Client: How does a nanobody hold a helical surface where leucines and alanines lie among charged side chains? The target is a bacterial HicB-like antitoxin domain-containing protein.

Target sequence: MRYLVIYEPSDDGFGAYVPDLPGCVAVGDTRAEVEQLIREAIALHVADMRASGQPVPPPTTQSELVELQEA

Starting nanobody: QWQLVESGGGLVQAGGSLRLSCTASGFSLKDYVTGWYRQTAGNEREWVAFIYTTGGTEYADSVKGRFTISRDNAKNTVYLQMNSLKPEDTAVYYCAAADVENPDEEHWGQGTPVTVSS

The two are predicted to dock like this:
Amino acid sequence: MRYLVIYEPSDDGFGAYVPDLPGCVAVGDTRAEVEQLIREAIALHVADMRASGQPVPPPTTQSELVELQEA
Amino acid sequence: QWQLVESGGGLVQAGGSLRLSCTASGFSLKDYVTGWYRQTAGNEREWVAFIYTTGGTEYADSVKGRFTISRDNAKNTVYLQMNSLKPEDTAVYYCAAADVENPDEEHWGQGTPVTVSS
């Protein structure tokens, strides 16, 4: 199972979130740190959904890079 | 036998404080991301706070600035310090732990009820 992760730079670090897992977020100082942290956040949130009997949302979000023509 | 046991819940007036504890036996919490979740009477379950294996923390916006999660590895315990409590914080609070490297090893508490009266 592979979830799409979105990474966003901020003024003083990086953030990440998982569109298919509401509330699954991580914040850190560097992109590399946040990559590790979001994996832990995913593991915990999926574990909680299973234990509480909630269905685990499947990874359905897709992304695309769209090229715009340069003038 | 591997266990997570929550404690510290109870009845408190709005504006008050409680400290929840989540103690592990049979495994070491230092190797697990650990967090608190809460479930209201309306069956809404939401994350509250978690602490990474590295010691970094995350908080839901609804509790940021009021709640603090911490870990004491010597006591194998994770705490949730809840200050400035509101009636909206009323829920059953659950502790959970997960290991990215062993995703099938999941550990759960039984829950500790918190009631905040106005």

Consultant: It has to cover the greasy patches while leaving the charges water or a polar partner. All structures and binding verdicts here are computed, with no experiment behind them. Numbering is sequential along each chain, not by an antibody scheme.

Client: With the starting design as the baseline, what do T53R and E106L do?

Consultant: Binder T53, in CDR2, hydrogen bonds to target E40 through both backbone and side chain, while binder E106, in CDR3, grazes target R50. The variant scores far below the baseline and has no reliable pose. Arginine might seem to suit a glutamate, but it may be too long to replace threonine's close fit. Neither mutation can be blamed alone.

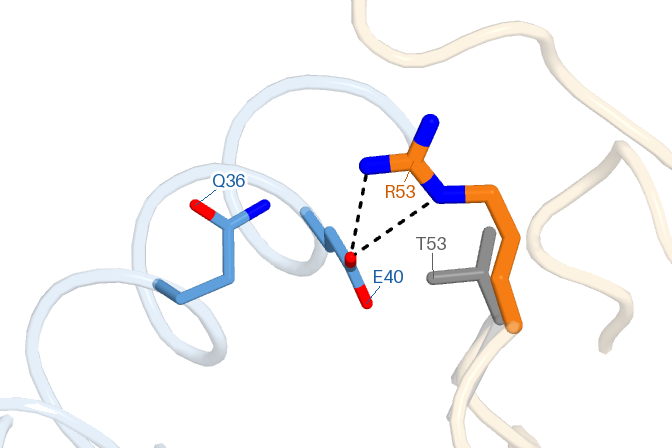
T53R near target Q36 and E40, with the old side chain gray, the new one orange and target residues blue. In every panel, a dashed line is a polar contact in that particular model; the description keeps to bonds found in a majority of the models.

Client: What about V33G with A98L?

Consultant: V33 in CDR1 rests on target E40 and L44, and A98 in CDR3 on target A43 and L44. This pair is predicted to bind more weakly, and its placement is uncertain. Glycine may leave a hollow, or leucine may crowd the helix.

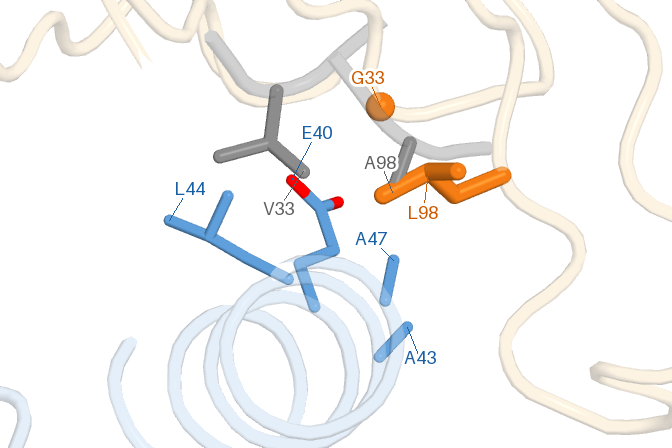
A98L and V33G around target E40, A43 and L44.

Client: And Y52L with T54V?

Consultant: In CDR2, Y52 lies against target L37 and E40, and T54 just brushes that leucine. The variant falls far below the baseline, with no dependable pose. Losing the broad aromatic ring is a plausible cause, though the mutations are not separated.

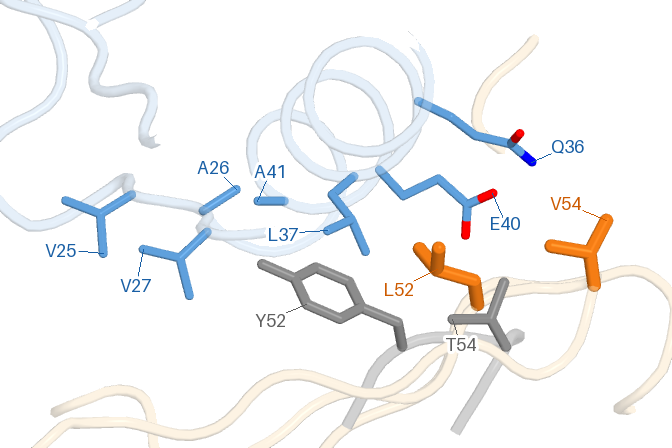
Y52L and T54V beside target L37, E40 and A41.

Client: How does E58A fare alone?

Consultant: E58 in CDR2 touches target A26 and hydrogen bonds to the backbone of target V27, on a strand. Predicted binding is much weaker, and no clear pose emerges. That bond may help position the nanobody in this sequence context.

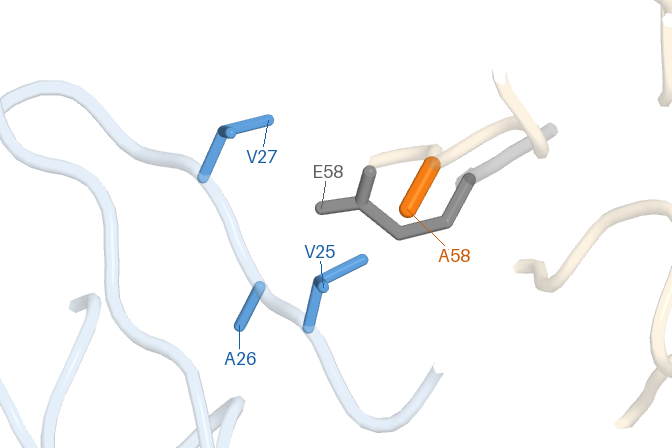
E58A next to target V25, A26 and V27.

Client: Suppose E58A comes with E106A?

Consultant: That replaces both the glutamate on the target strand and the one grazing target R50. The variant scores about level with the baseline, which stays. Binder A58 makes no lasting contact, but binder A106 meets target A47, and framework Y37 gains a hydrogen bond to the backbone of target L44. E106A appears to compensate, so the strand bond is not indispensable.

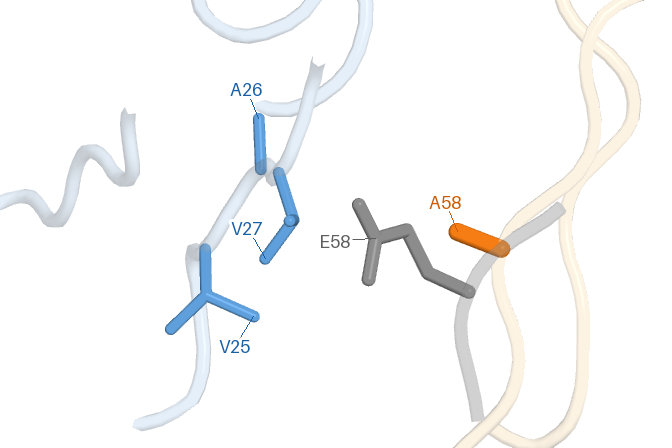
E58A in the double mutant, with target V25, A26 and V27.

Client: What does T54N do?

Consultant: Binder T54 has only that faint contact with target L37. The variant scores above the baseline and replaces it. Binder N54 lightly touches target E33 and L37. An amide may suit this partly acidic edge, though such slight contacts do not fully explain the gain.

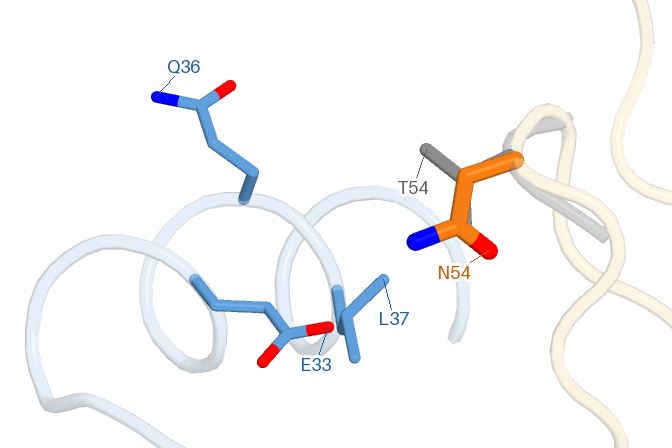
T54N near target E33, Q36 and L37.

Client: With N54 carried forward, what about T53M?

Consultant: Binder T53 is still hydrogen bonded to target E40. Methionine is predicted to bind far more weakly, without a trustworthy pose. This isolated mutation suggests that a small hydroxyl side chain matters here, probably as a partner for the carboxylate.

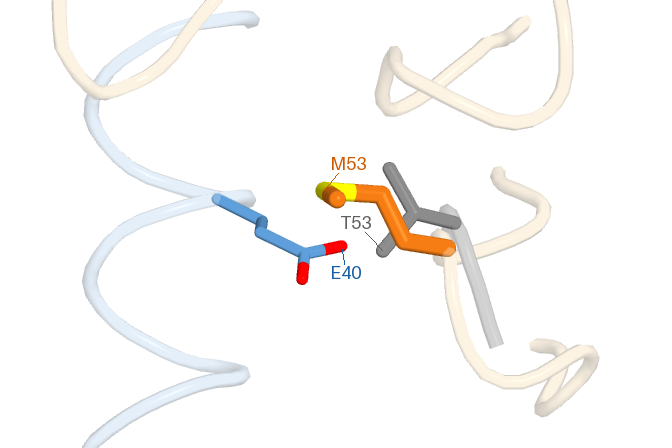
T53M beside target E40.

Client: How about V33L, Y52H, E58F and A98L together?

Consultant: Binder V33 and A98 flank target L44, binder Y52 covers target A26, L37 and E40, and binder E58 holds the strand. The combination scores far below the baseline and cannot be placed reliably. Added bulk may spoil the fit, but no single culprit can be named.

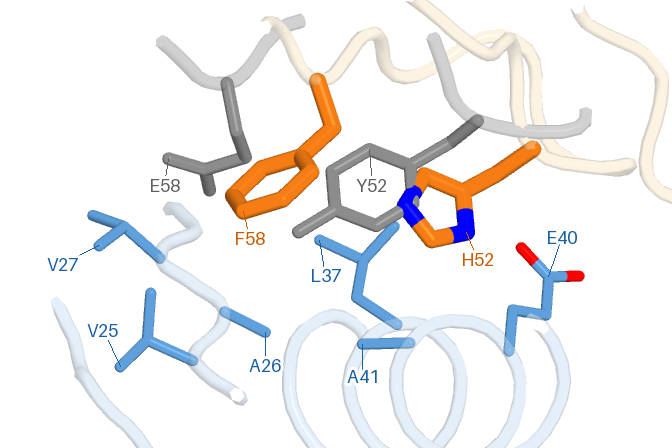
Y52H and E58F near target A26, V27, L37 and E40.

Client: And G35V, T53A, N54L and V100D?

Consultant: Binder G35 skims target L44, binder T53 bonds to target E40, and binder N54 brushes target E33 and L37. V100 in CDR3 leans on target R39 and E40. Predicted binding is far weaker, with no settled pose. Removing the hydroxyl and putting an acid beside target E40 are both plausible costs.

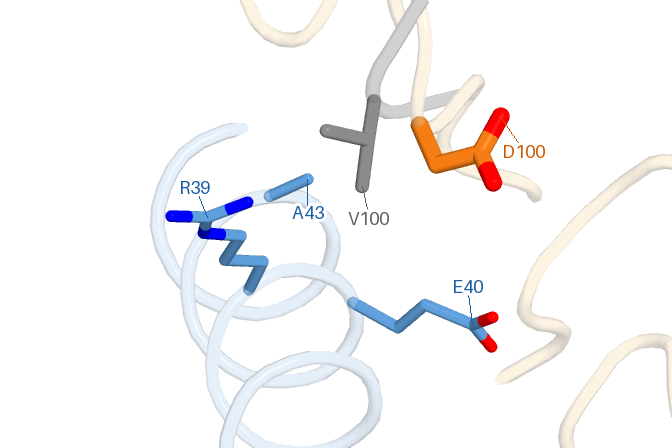
V100D, with the variant laid onto the earlier design's pose, near target R39, E40 and A43.

Client: What happens with G56S and D99S?

Consultant: Neither G56 in CDR2 nor D99 in CDR3 touches the target consistently. The variant is predicted to bind more tightly and becomes the baseline. Binder S56 hydrogen bonds to target E33, binder S99 grazes target A43, and framework R45 now nestles against target D48. The new bond may help, as may shedding negative charge near an acidic helix.

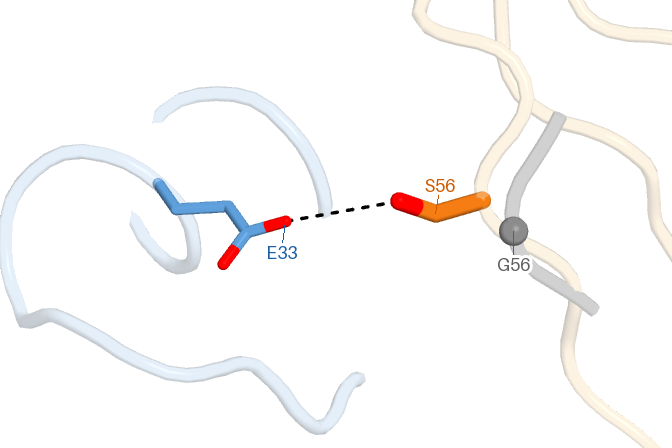
G56S beside target E33.

Client: From there, what does P103L give?

Consultant: P103 in CDR3 only just reaches target R50. Leucine scores below the baseline. Yet it contacts target A43 and makes a backbone hydrogen bond to target R50. Binder Y37 also bonds to the backbone of target L44, and binder W108 meets target A47. These added contacts leave the decline unexplained.

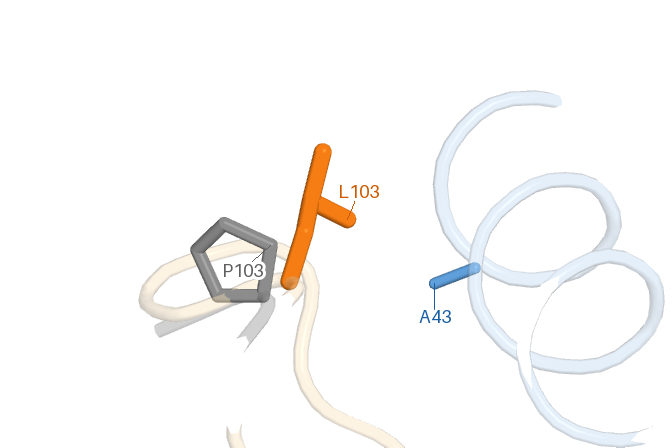
P103L next to target A43.

Client: And V33A?

Consultant: Binder V33 sits on target E40 and L44. With alanine, the nanobody is predicted to bind more weakly. Both contacts survive, but binder Y37 gives up target H45 and its packing on target L44, bonding instead to that leucine's backbone. Binder Y52 gains target L44, and binder W108 gains target A47. The smaller side chain seems to shift the interface, at a net cost here.

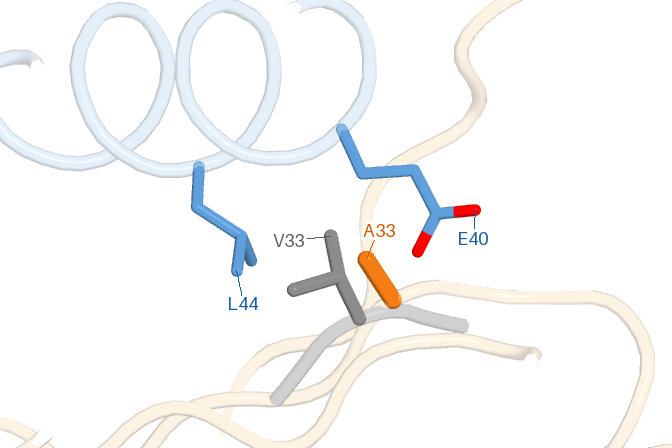
V33A against target E40 and L44.

Client: What about E58A with P103V?

Consultant: Binder E58 holds target A26 and V27, while binder P103 grazes target R50. The pair comes in below the baseline. Binder A58 lets go of the strand, binder V103 still only grazes, and framework Y37 and W47 stop packing against target H45. Apparently nothing offsets those losses.

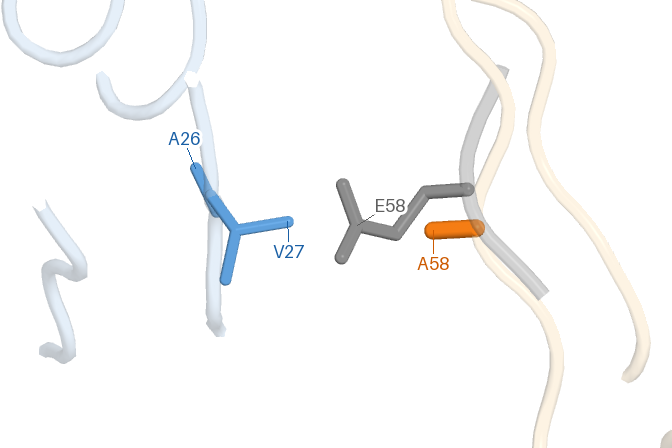
E58A near target A26 and V27.

Client: How do A96Y and P103W fare?

Consultant: In CDR3, A96 lightly touches target L44, and P103 is at the fringe of target R50. The variant scores far below the baseline and lacks a credible pose. There may be too little room for one or both rings.

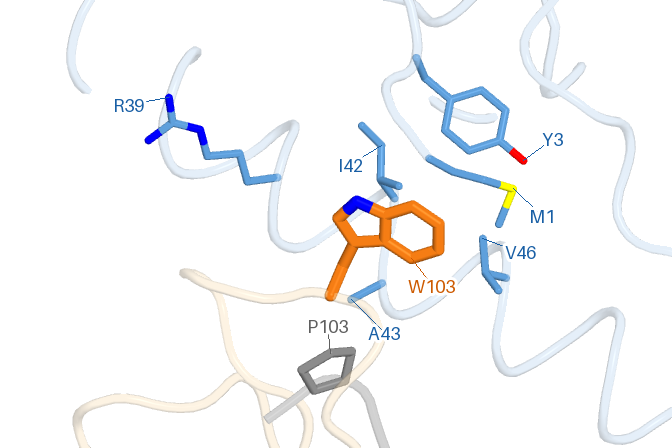
P103W near target M1, Y3, R39, I42, A43 and V46.

Client: What if V33A, V100A, P103L and E106A are combined?

Consultant: Binder V33 rests on target E40 and L44, and binder V100 on target R39 and E40. Binder P103 grazes target R50, while in this baseline binder E106 lies against target A47 and R50, forming a salt bridge with the arginine. The variant is predicted to bind more tightly, and all four mutations enter the baseline.

Binder A33 and A100 keep their predecessors' contacts, with A100 adding a backbone hydrogen bond to target R39. Binder L103 meets target A43 and bonds through its backbone to target R50, while binder A106 just brushes target A47. Binder Y37, Y52 and W108 rearrange as with V33A alone. Since V33A and P103L each score lower separately, the mutations seem to depend on one another, perhaps because smaller side chains let CDR3 settle against the helix.

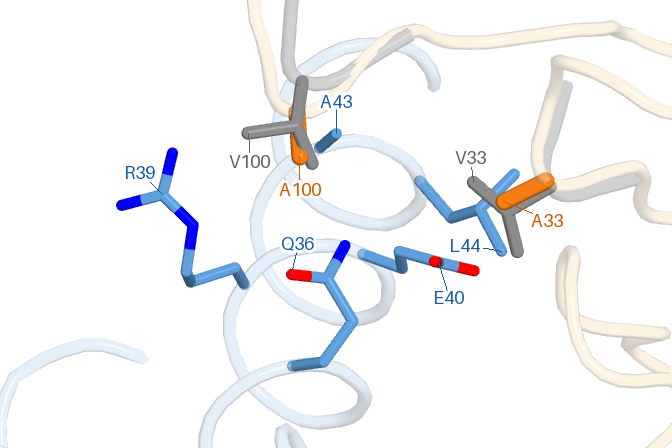
V100A and V33A near target R39, E40, A43 and L44.

Client: What do T34L and S99L do?

Consultant: T34 in CDR1 skims target L44, and binder S99 skims target A43. Predicted binding is much weaker. The leucines make only the same faint contacts, while binder W47 loses target H45 and binder Y52 loses target L44. The bulk may disturb neighbouring binder residues without adding useful surface.

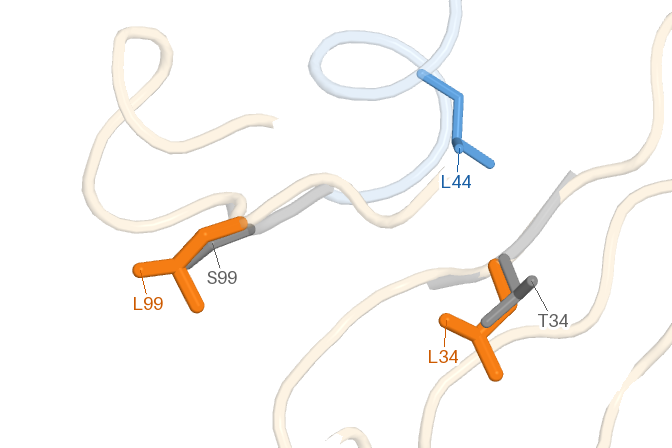
T34L and S99L with target L44.

Client: And A33N?

Consultant: Binder A33 is tucked against target E40 and L44. Asparagine scores far below the baseline, leaving no reliable pose. An amide probably pays to shed water beside the leucine.

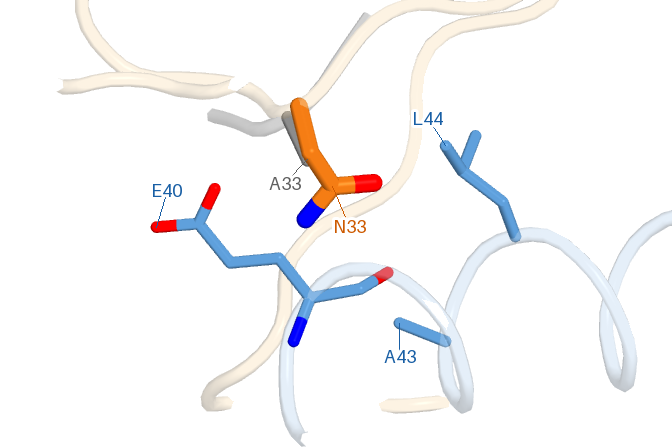
A33N near target E40, A43 and L44.

Client: Which design comes out best overall?

Consultant: The one carrying V33A, T54N, G56S, D99S, V100A, P103L and E106A. It scores far above the start, with a confidently predicted interface.

Its sequence: QWQLVESGGGLVQAGGSLRLSCTASGFSLKDYATGWYRQTAGNEREWVAFIYTNGSTEYADSVKGRFTISRDNAKNTVYLQMNSLKPEDTAVYYCAAASAENLDEAHWGQGTPVTVSS

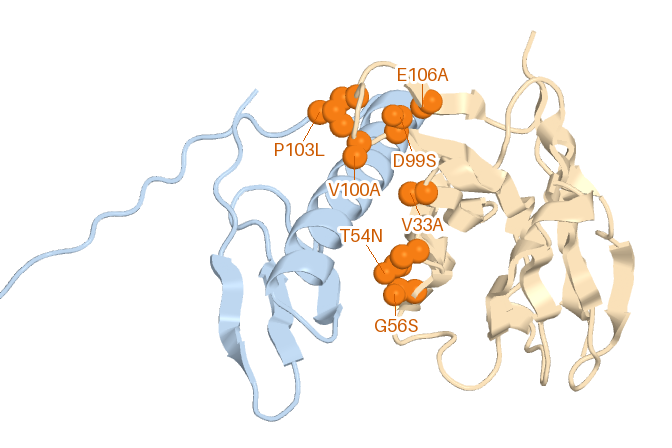
The final complex, with the target pale blue, the binder pale orange and side chains that differ from the start as orange spheres.

Client: So what does this target want from a binder?

Consultant: The predictions favor a nonpolar cover for target L44, made of small binder residues at 33 and 98 and the rings of binder F50 and Y52. Around it, they favor short hydrogen bond donors: binder T53 for target E40, and binder N54 and S56 for target E33. In CDR3, the backbones of A100 and L103 engage target R39 and R50, an arrangement favored as a package with binder A33 and A106. Binder R45 and D104 form salt bridges with target D48 and R50, while framework Y37, W47 and W108 line the helix.

They argue against replacing binder T53, putting an amide at binder 33, or removing binder E58 without compensation, although it has no clear contact in the final model. Combinations that add bulk at binder 34, 35, 96, 98 or 99 are also disfavored.